Side chain by side chain: a nanobody against ribosomal protein uS8

Our starting design was a nanobody that sat against a mostly helical face of its target, bacterial small ribosomal subunit protein uS8, using all three CDR loops and part of its framework. Nothing here was measured: every structure and binding effect was a computational prediction.

The target sequence: MSVVSDPVADMLTRIRNANKMRHKSLSVPASKLKLEITRILKDEGFIREYKYKEDNKQGQLTIFSSWR

The starting binder: EVQLLESGGGEVQPGGSLRLSCAASGFTFSRAIMSWYRQAPGKQREWVSTIVKNGISEYAESVKGRFTISRDNAKNTLYLQMSSLRAEDTAVYYCAKTVIYFDPISGLLVIIYYWGQGTLVTVKP

Folding the sequences together gives this model.
């Protein structure tokens, strides 16, 4: 890891950590960039599903792991 | 082979503007996730901005409202328009291709970076 504050790297690390801890899902604050990256991850089969939940801020992105 | 070449750096007064360019080759530029990073002397390389293929972009809080990332797919060129420059923006700026890769050995997603050589931006005190 040669970079600091990278939102894509941060999201992927959180997905990796959730998989290691056998959590079925994780939630992060949403952004347009995170949603597009997450859509790519689902299309490539790297995650099972994702959902966006509106709140009074930027929204919440919930990502469901594809591991068993 | 991925090649990235930055240009457009130089010295500028506080409040000034510069436009950085990154000429890209060796991959399908129009589909790539492209980013700018910067590294000040003695500091870690930090994220500045990212743009995805459909034009959606995001910025580090420290540059939001002052920097604009863009891409020209016909010229295979990534841009960073910098304005209202401050002394803390002094750094070597790097163009990067960001690849999200599934590592079959670990079974996990990883990020791979392809870096340019960098272009120096100096904002005078």
């Amino acid at each position: 890891m040669s970079v600091v504050s990278d939102p894509v790297a941060d999201m992927l690390t959180r997905i990796r950590n959730a998989n290691k801890m056998r959590h079925k899902s994780l939630s992060v604050p949403a952004s347009k960039l995170k949603l597009e990256i997450t859509r790519i991850l689902k299309d490539e089969g790297f995650i099972r599903e994702y959902k966006y939940k509106e709140d009074n801020k930027q929204g919440q992105l919930t990502i469901f792991s594809s591991w068993r | 082979e991925v090649q990235l070449l930055e240009s457009g750096g130089g010295e500028v007064q506080p409040g000034g503007s510069l436009r950085l360019s990154c000429a890209a080759s060796g991959f399908t530029f129009s589909r790539a996730i492209m980013s700018w990073y910067r590294q000040a002397p003695g500091k870690q390389r930090e994220w500045v901005s990212t743009i995805v293929k459909n034009g959606i972009s995001e910025y580090a809080e420290s540059v939001k409202g002052r920097f604009t990332i863009s891409r020209d797919n016909a010229k295979n060129t990534l841009y960073l328009q910098m304005s209202s420059l401050r002394a803390e923006d002094t750094a070597v700026y790097y163009c990067a291709k960001t690849v999200i890769y599934f590592d079959p050995i670990s079974g996990l997603l990883v990020i791979i970076y392809y870096w340019g050589q960098g272009t120096l931006v100096t904002v005078k005190p």

Numbering runs sequentially along each chain, with no antibody scheme. The binder's framework lay along target V3 to P7. CDR1 and CDR2 met the stretch from target S31 to I37, while CDR3 covered target A9, L12, R16, L41 and F46. Each variant was made from, and compared with, the best binder so far, which I'll call the template.

Let's begin with I111F in CDR3, where isoleucine rested on target A9 and L12. Introduced into the binder, it gave a greatly improved predicted affinity and became the template. Phenylalanine kept both partners, and binder L108 gained contact with target N19. The broader ring probably covered this helix surface more fully.

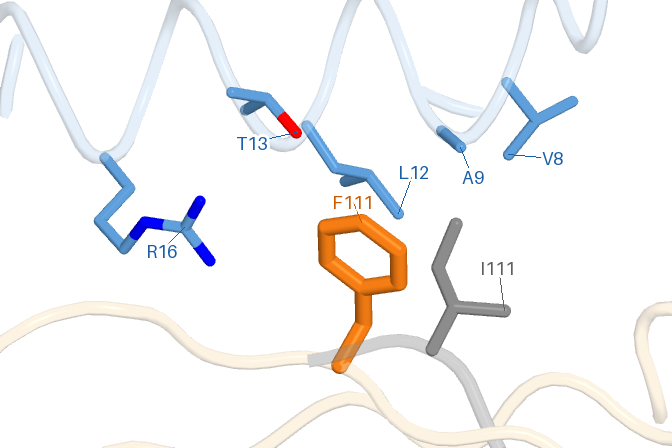
I111F beside target V8, A9, L12, T13 and R16, with the old side chain gray, the new one orange and target residues blue. The close-ups each come from a single predicted structure, whose polar contacts are dashed; the description keeps to bonds found in a majority of the models.

Next came T50S and Y101D. The threonine lay against target L33, and the tyrosine grazed target F46. As for this pair, the binder ended up binding far worse in the prediction. Serine hardly reached L33, aspartate stayed peripheral, and binder Y113 lost its hydrogen bond to target D6. Threonine's missing methyl may have mattered, though either substitution could have been responsible.

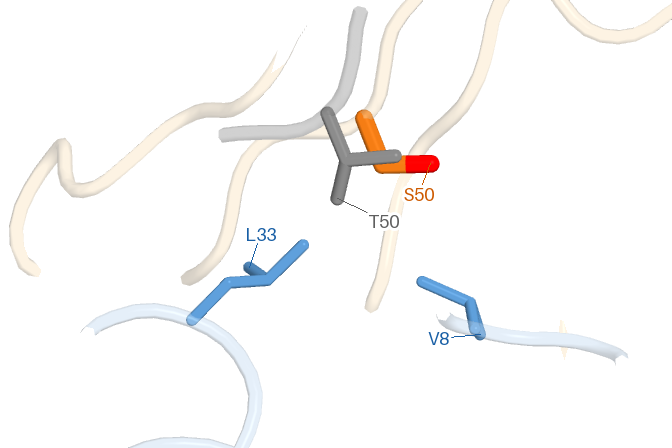
T50S with target V8 and L33.

T98L and F111L changed a threonine that just reached target L12 and the ring over target A9 and L12. When introduced together, they impaired predicted binding. Both leucines touched target V8, and binder L111 kept the ring's partners, but CDR2 lost some packing. Perhaps leucine was a poor stand-in for a flat ring.

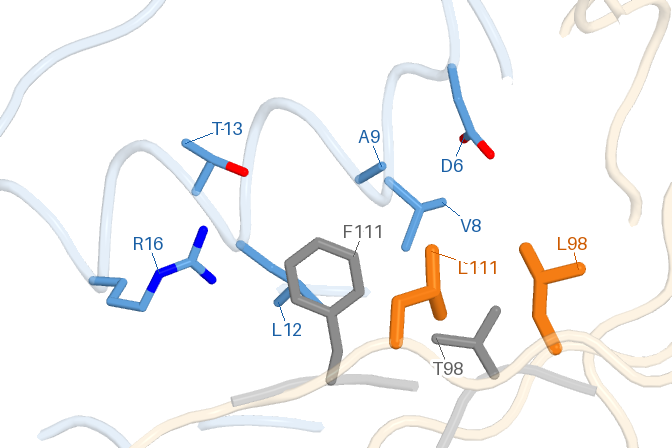
F111L and T98L with target D6, V8, A9, L12, T13 and R16.

K53D and Y113G replaced a lysine skimming target E36 and I40 and a tyrosine hydrogen-bonded to target D6. The computed verdict was a loss. Aspartate formed a salt bridge with target R39, but glycine made no lasting contact. The new charge pair may not have repaid the loss of the tyrosine.

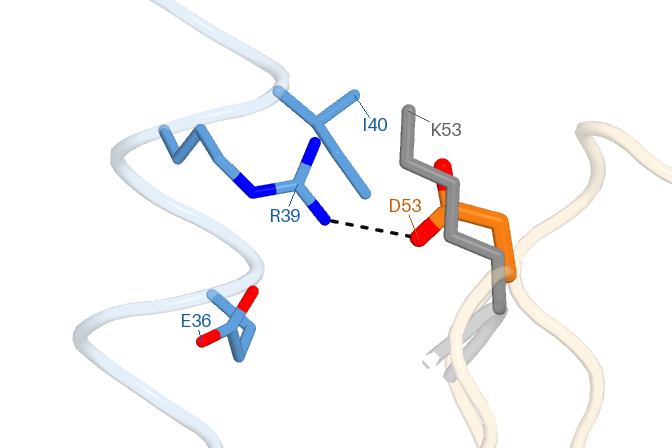
K53D with target E36, R39 and I40.

Now consider E58Q with L109Q. The glutamate hydrogen-bonded to target S31 and leaned on L33, while the leucine covered target L12 and F46. Predicted binding was sharply down against the template. Binder Q58 lost the S31 bond, and Q109 left L12 while hydrogen-bonding to target N19 and the F46 backbone. An amide plausibly suited that greasy patch poorly, even with partners available.

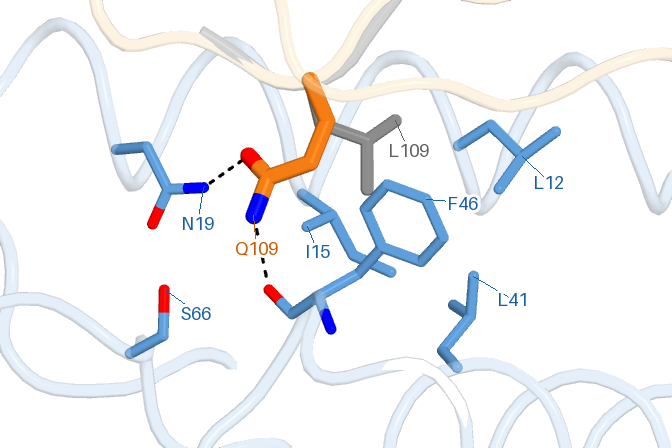
L109Q with target L12, I15, N19, L41, F46 and S66.

V52T and F111E altered a valine against target L33, E36 and I37, and the ring on target A9 and L12. Together they gave a roughly conserved predicted affinity, and the template stayed. Threonine hydrogen-bonded to target E36, while glutamate kept the ring's partners and formed a salt bridge with target R16. These polar gains may have offset the lost hydrophobic surface.

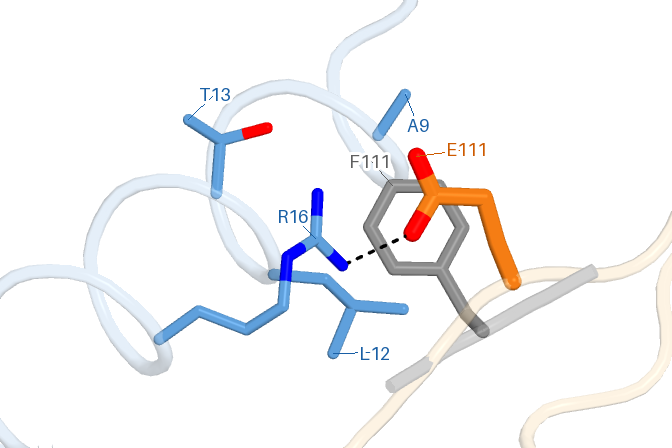
F111E with target A9, L12, T13 and R16.

I33V shortened a CDR1 residue on target I37, and L108Q replaced a leucine along target R16, N19 and K20. This binder ended up with far weaker modelled binding. Valine still reached I37, whereas glutamine retained only K20. Looser packing at either site could have contributed.

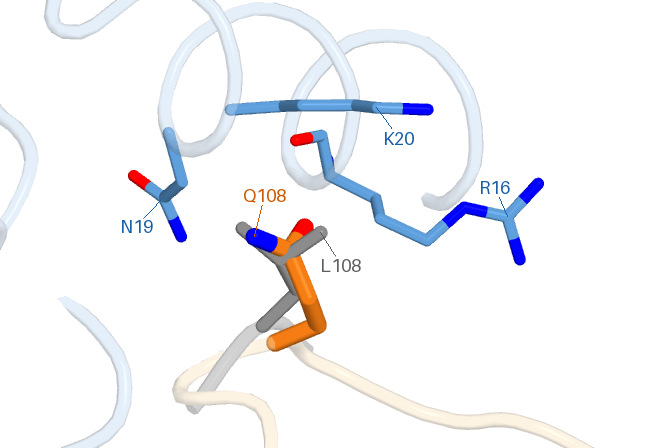
L108Q with target R16, N19 and K20.

E58Y and Y113R exchanged the side chains hydrogen-bonded to target S31 and D6, respectively. When introduced, they severely impaired predicted binding. The new tyrosine lay across target K32, L33 and E36, and arginine made a salt bridge with D6. Those contacts looked attractive, but the S31 bond and some packing by binder V52 vanished, which possibly cost more.

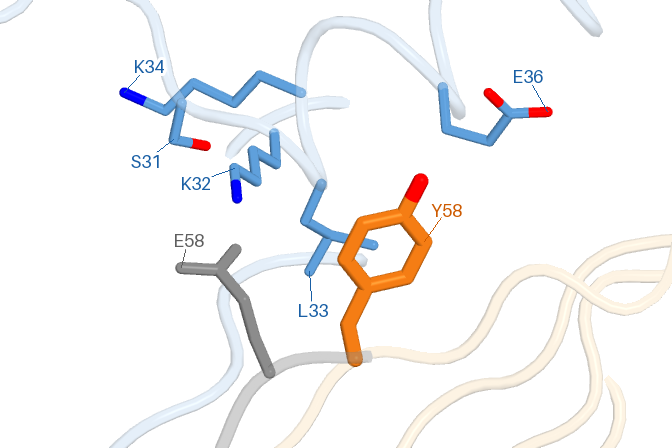
E58Y with target S31, K32, L33, K34 and E36.

I56L and F102K changed an isoleucine on target K32 and a phenylalanine on target F46. The predicted verdict was a loss. Both replacements kept those partners, so the contacts explained little, although lysine may have matched an aromatic neighbor less well than another ring did.

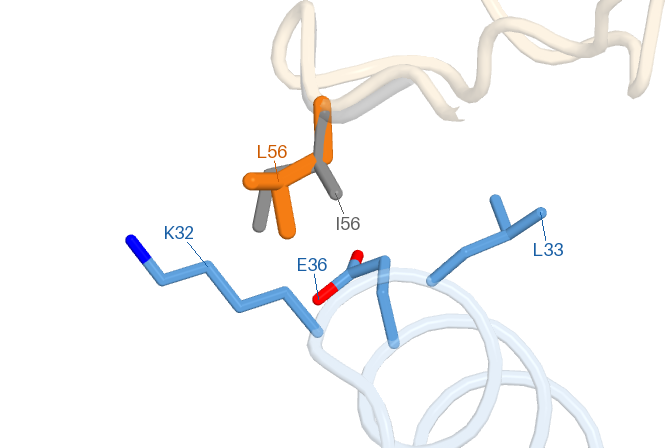
I56L with target K32, L33 and E36.

V52A and K53P were neighbors in CDR2, where valine pressed on target L33, E36 and I37, and lysine brushed target E36 and I40. Computed binding went up, and both substitutions joined the template. Alanine made only light contact, but proline settled onto I40. Its ring may have supplied a hydrophobic contact while stiffening the loop, though the two effects weren't separated.

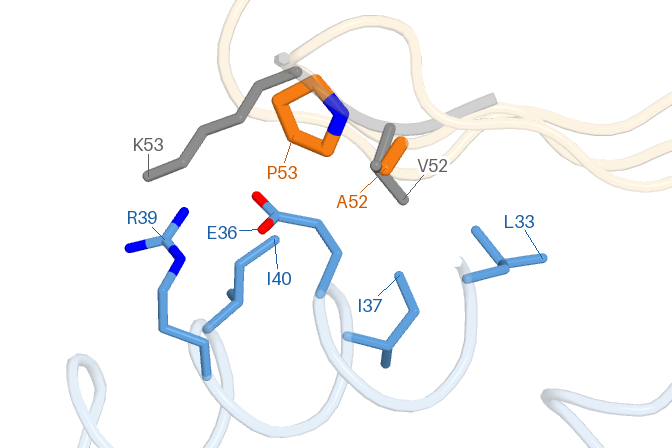
V52A and K53P with target L33, E36, I37, R39 and I40.

F111L then came alone, with the ring now touching target A9, L12 and T13. It gave a badly compromised predicted affinity. Leucine missed T13, and distant contacts disappeared too, including a salt bridge from binder R31 to target E44. Being hydrophobic was apparently insufficient here, and shape and reach seemed to count.

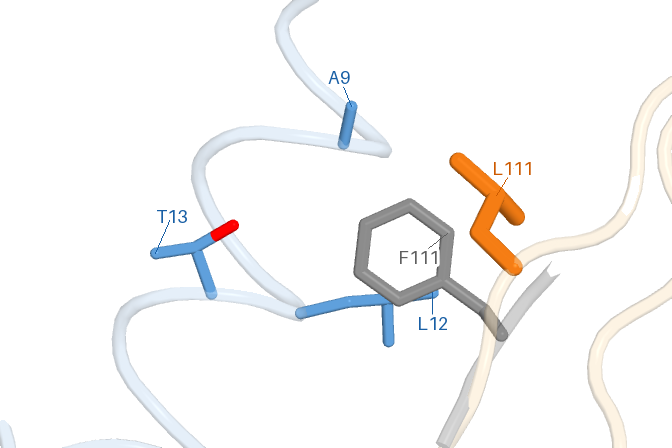
F111L with target A9, L12 and T13.

T50P and L109V replaced residues resting on target L33 and F46, respectively. With these, the binder ended up binding much worse in the model. Proline touched target P7, V8 and L33, while valine left F46 and made a backbone hydrogen bond to target N19. Proline may have strained its strand, or valine may have been too short.

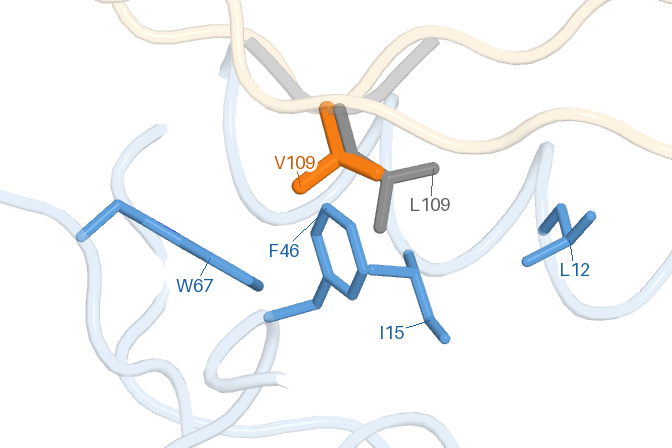
L109V with target L12, I15, F46 and W67.

Y101H and G107A involved two marginal contacts, tyrosine near target F46 and glycine near target W67 and R68. When introduced, they greatly impaired computed binding. Histidine found no stable partner, alanine's backbone bonded to target N19, and binder F102 and F111 lost target R68 and A9, respectively. That suggested a shift in the shape of CDR3.

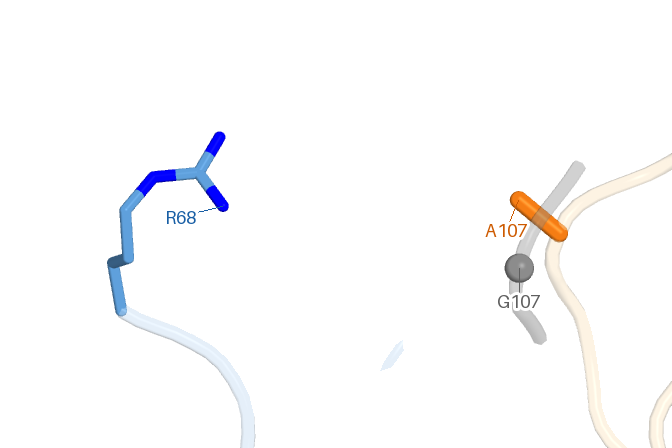
G107A with target R68.

N54T and L108H replaced an asparagine hydrogen-bonded to target E36 and a leucine against target N19 and K20. The modelled verdict was a loss. Threonine touched E36 without the bond, and histidine kept only K20. The missing hydrogen bond was one plausible cause.

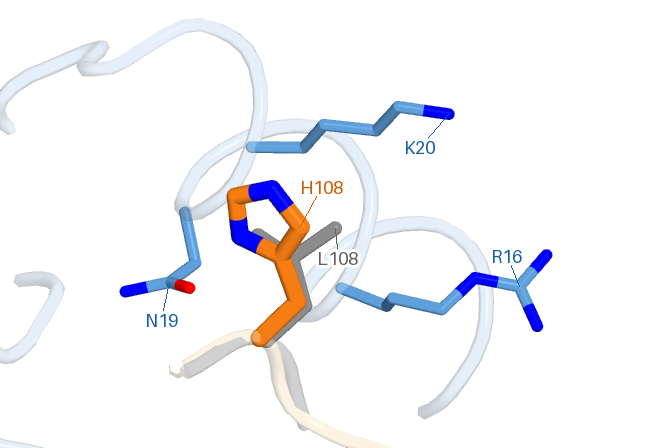
L108H with target R16, N19 and K20.

P53V, by itself, removed the proline lying on target I40. Predicted binding was far down against the template. Valine held no consistent contact, and binder I56 lost target E36. Since valine is also small and nonpolar, proline's backbone constraint was probably what positioned this loop.

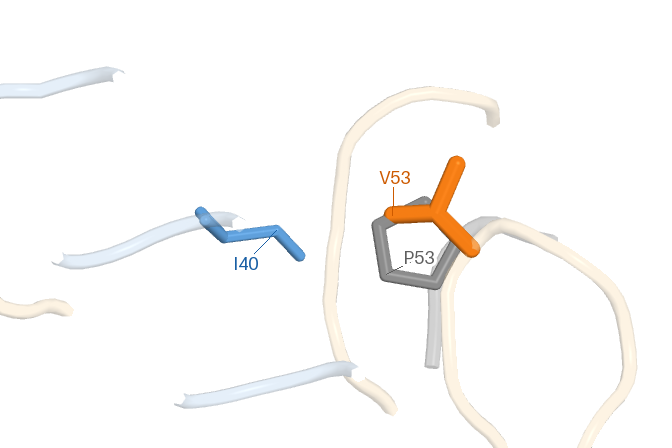
P53V with target I40.

I56T and E58H changed the isoleucine spanning target K32, L33 and E36, and the glutamate bonded to target S31. They gave a severely compromised predicted affinity. Threonine lost its hold on the target, and histidine kept target L33 but not the bond. Both changes may have loosened CDR2's grip on this helix.

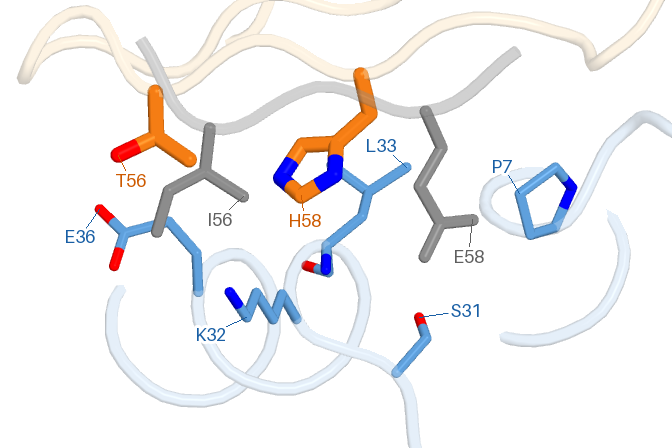
E58H and I56T with target P7, S31, K32, L33 and E36.

F102G removed a ring against target F46 and R68, while G107S added a side chain near target W67 and R68. The binder ended up with weaker predicted binding. The new glycine only grazed F46, and serine scarcely met target N19. Lost aromatic packing seemed a likely contributor.

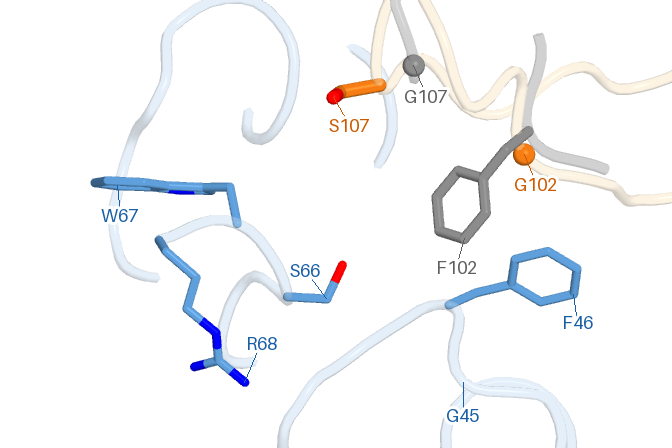
F102G and G107S with target G45, F46, S66, W67 and R68.

T98L returned, this time with L108G. The threonine hardly reached target L12, and the outgoing leucine lay on target N19 and K20. When introduced, the pair improved predicted binding and was carried forward. Binder L98 sat against L12. G108 gave up most contact, yet binder G107 gained a backbone bond with target R68, and binder L109 reached target I15. Glycine may have let the loop settle while L98 added hydrophobic cover.

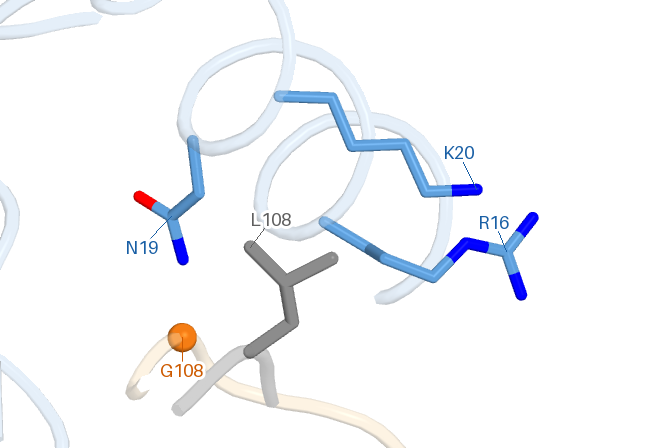
L108G with target R16, N19 and K20.

I56L, now alone, reshaped the side chain on target K32, L33 and E36. Predicted binding was essentially flat, so the template stayed. Leucine lost L33 but kept the other partners, which apparently sufficed.

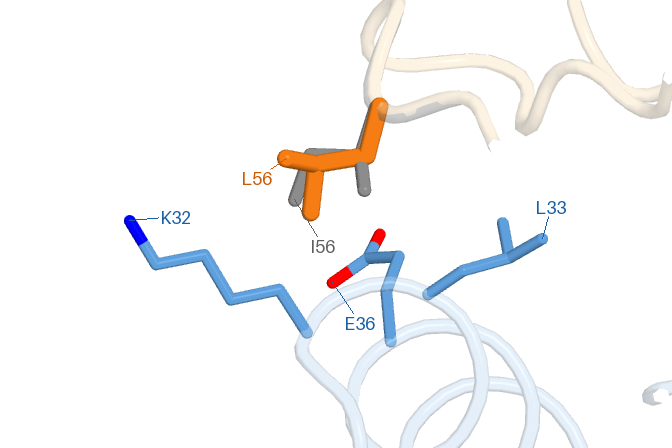
I56L with target K32, L33 and E36.

The best design overall therefore carried V52A, K53P, T98L, L108G and I111F. It was predicted to bind far better than the start, with a confidently modelled interface.

Its sequence: EVQLLESGGGEVQPGGSLRLSCAASGFTFSRAIMSWYRQAPGKQREWVSTIAPNGISEYAESVKGRFTISRDNAKNTLYLQMSSLRAEDTAVYYCAKLVIYFDPISGGLVFIYYWGQGTLVTVKP

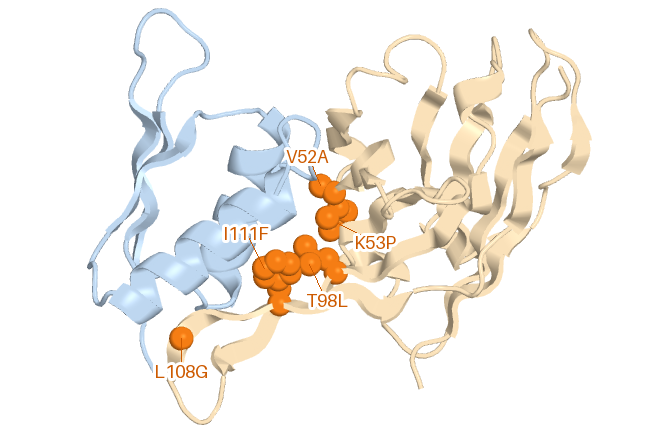
The whole final complex, with the target pale blue, the binder pale orange and side chains that differ from the start as orange spheres.

So what did this target want? The predictions favored hydrophobic cover over target L12, L41 and F46, supplied by binder L98, I100, F102, L109 and F111. The clearest evidence was at binder position 111, where phenylalanine beat both isoleucine and leucine, although glutamate was tolerated alongside V52T. In CDR2 they favored proline at 53 against target I40, accompanied by alanine at 52, and either isoleucine or leucine at 56. Around that packing, the best design kept hydrogen bonds from binder N54 to target E36, binder E58 to target S31, and binder Y37 and Y113 to target D6, with glycines at binder 107 and 108 probably helping CDR3 turn.

The predictions argued against valine at binder 53 and leucine at 111. More tentatively, since these substitutions came in pairs, they argued against replacing binder T50, F102, G107 or L109, or surrendering those hydrogen bonds. A new salt bridge or hydrogen bond was no assurance of better predicted binding when existing contacts were lost along the way.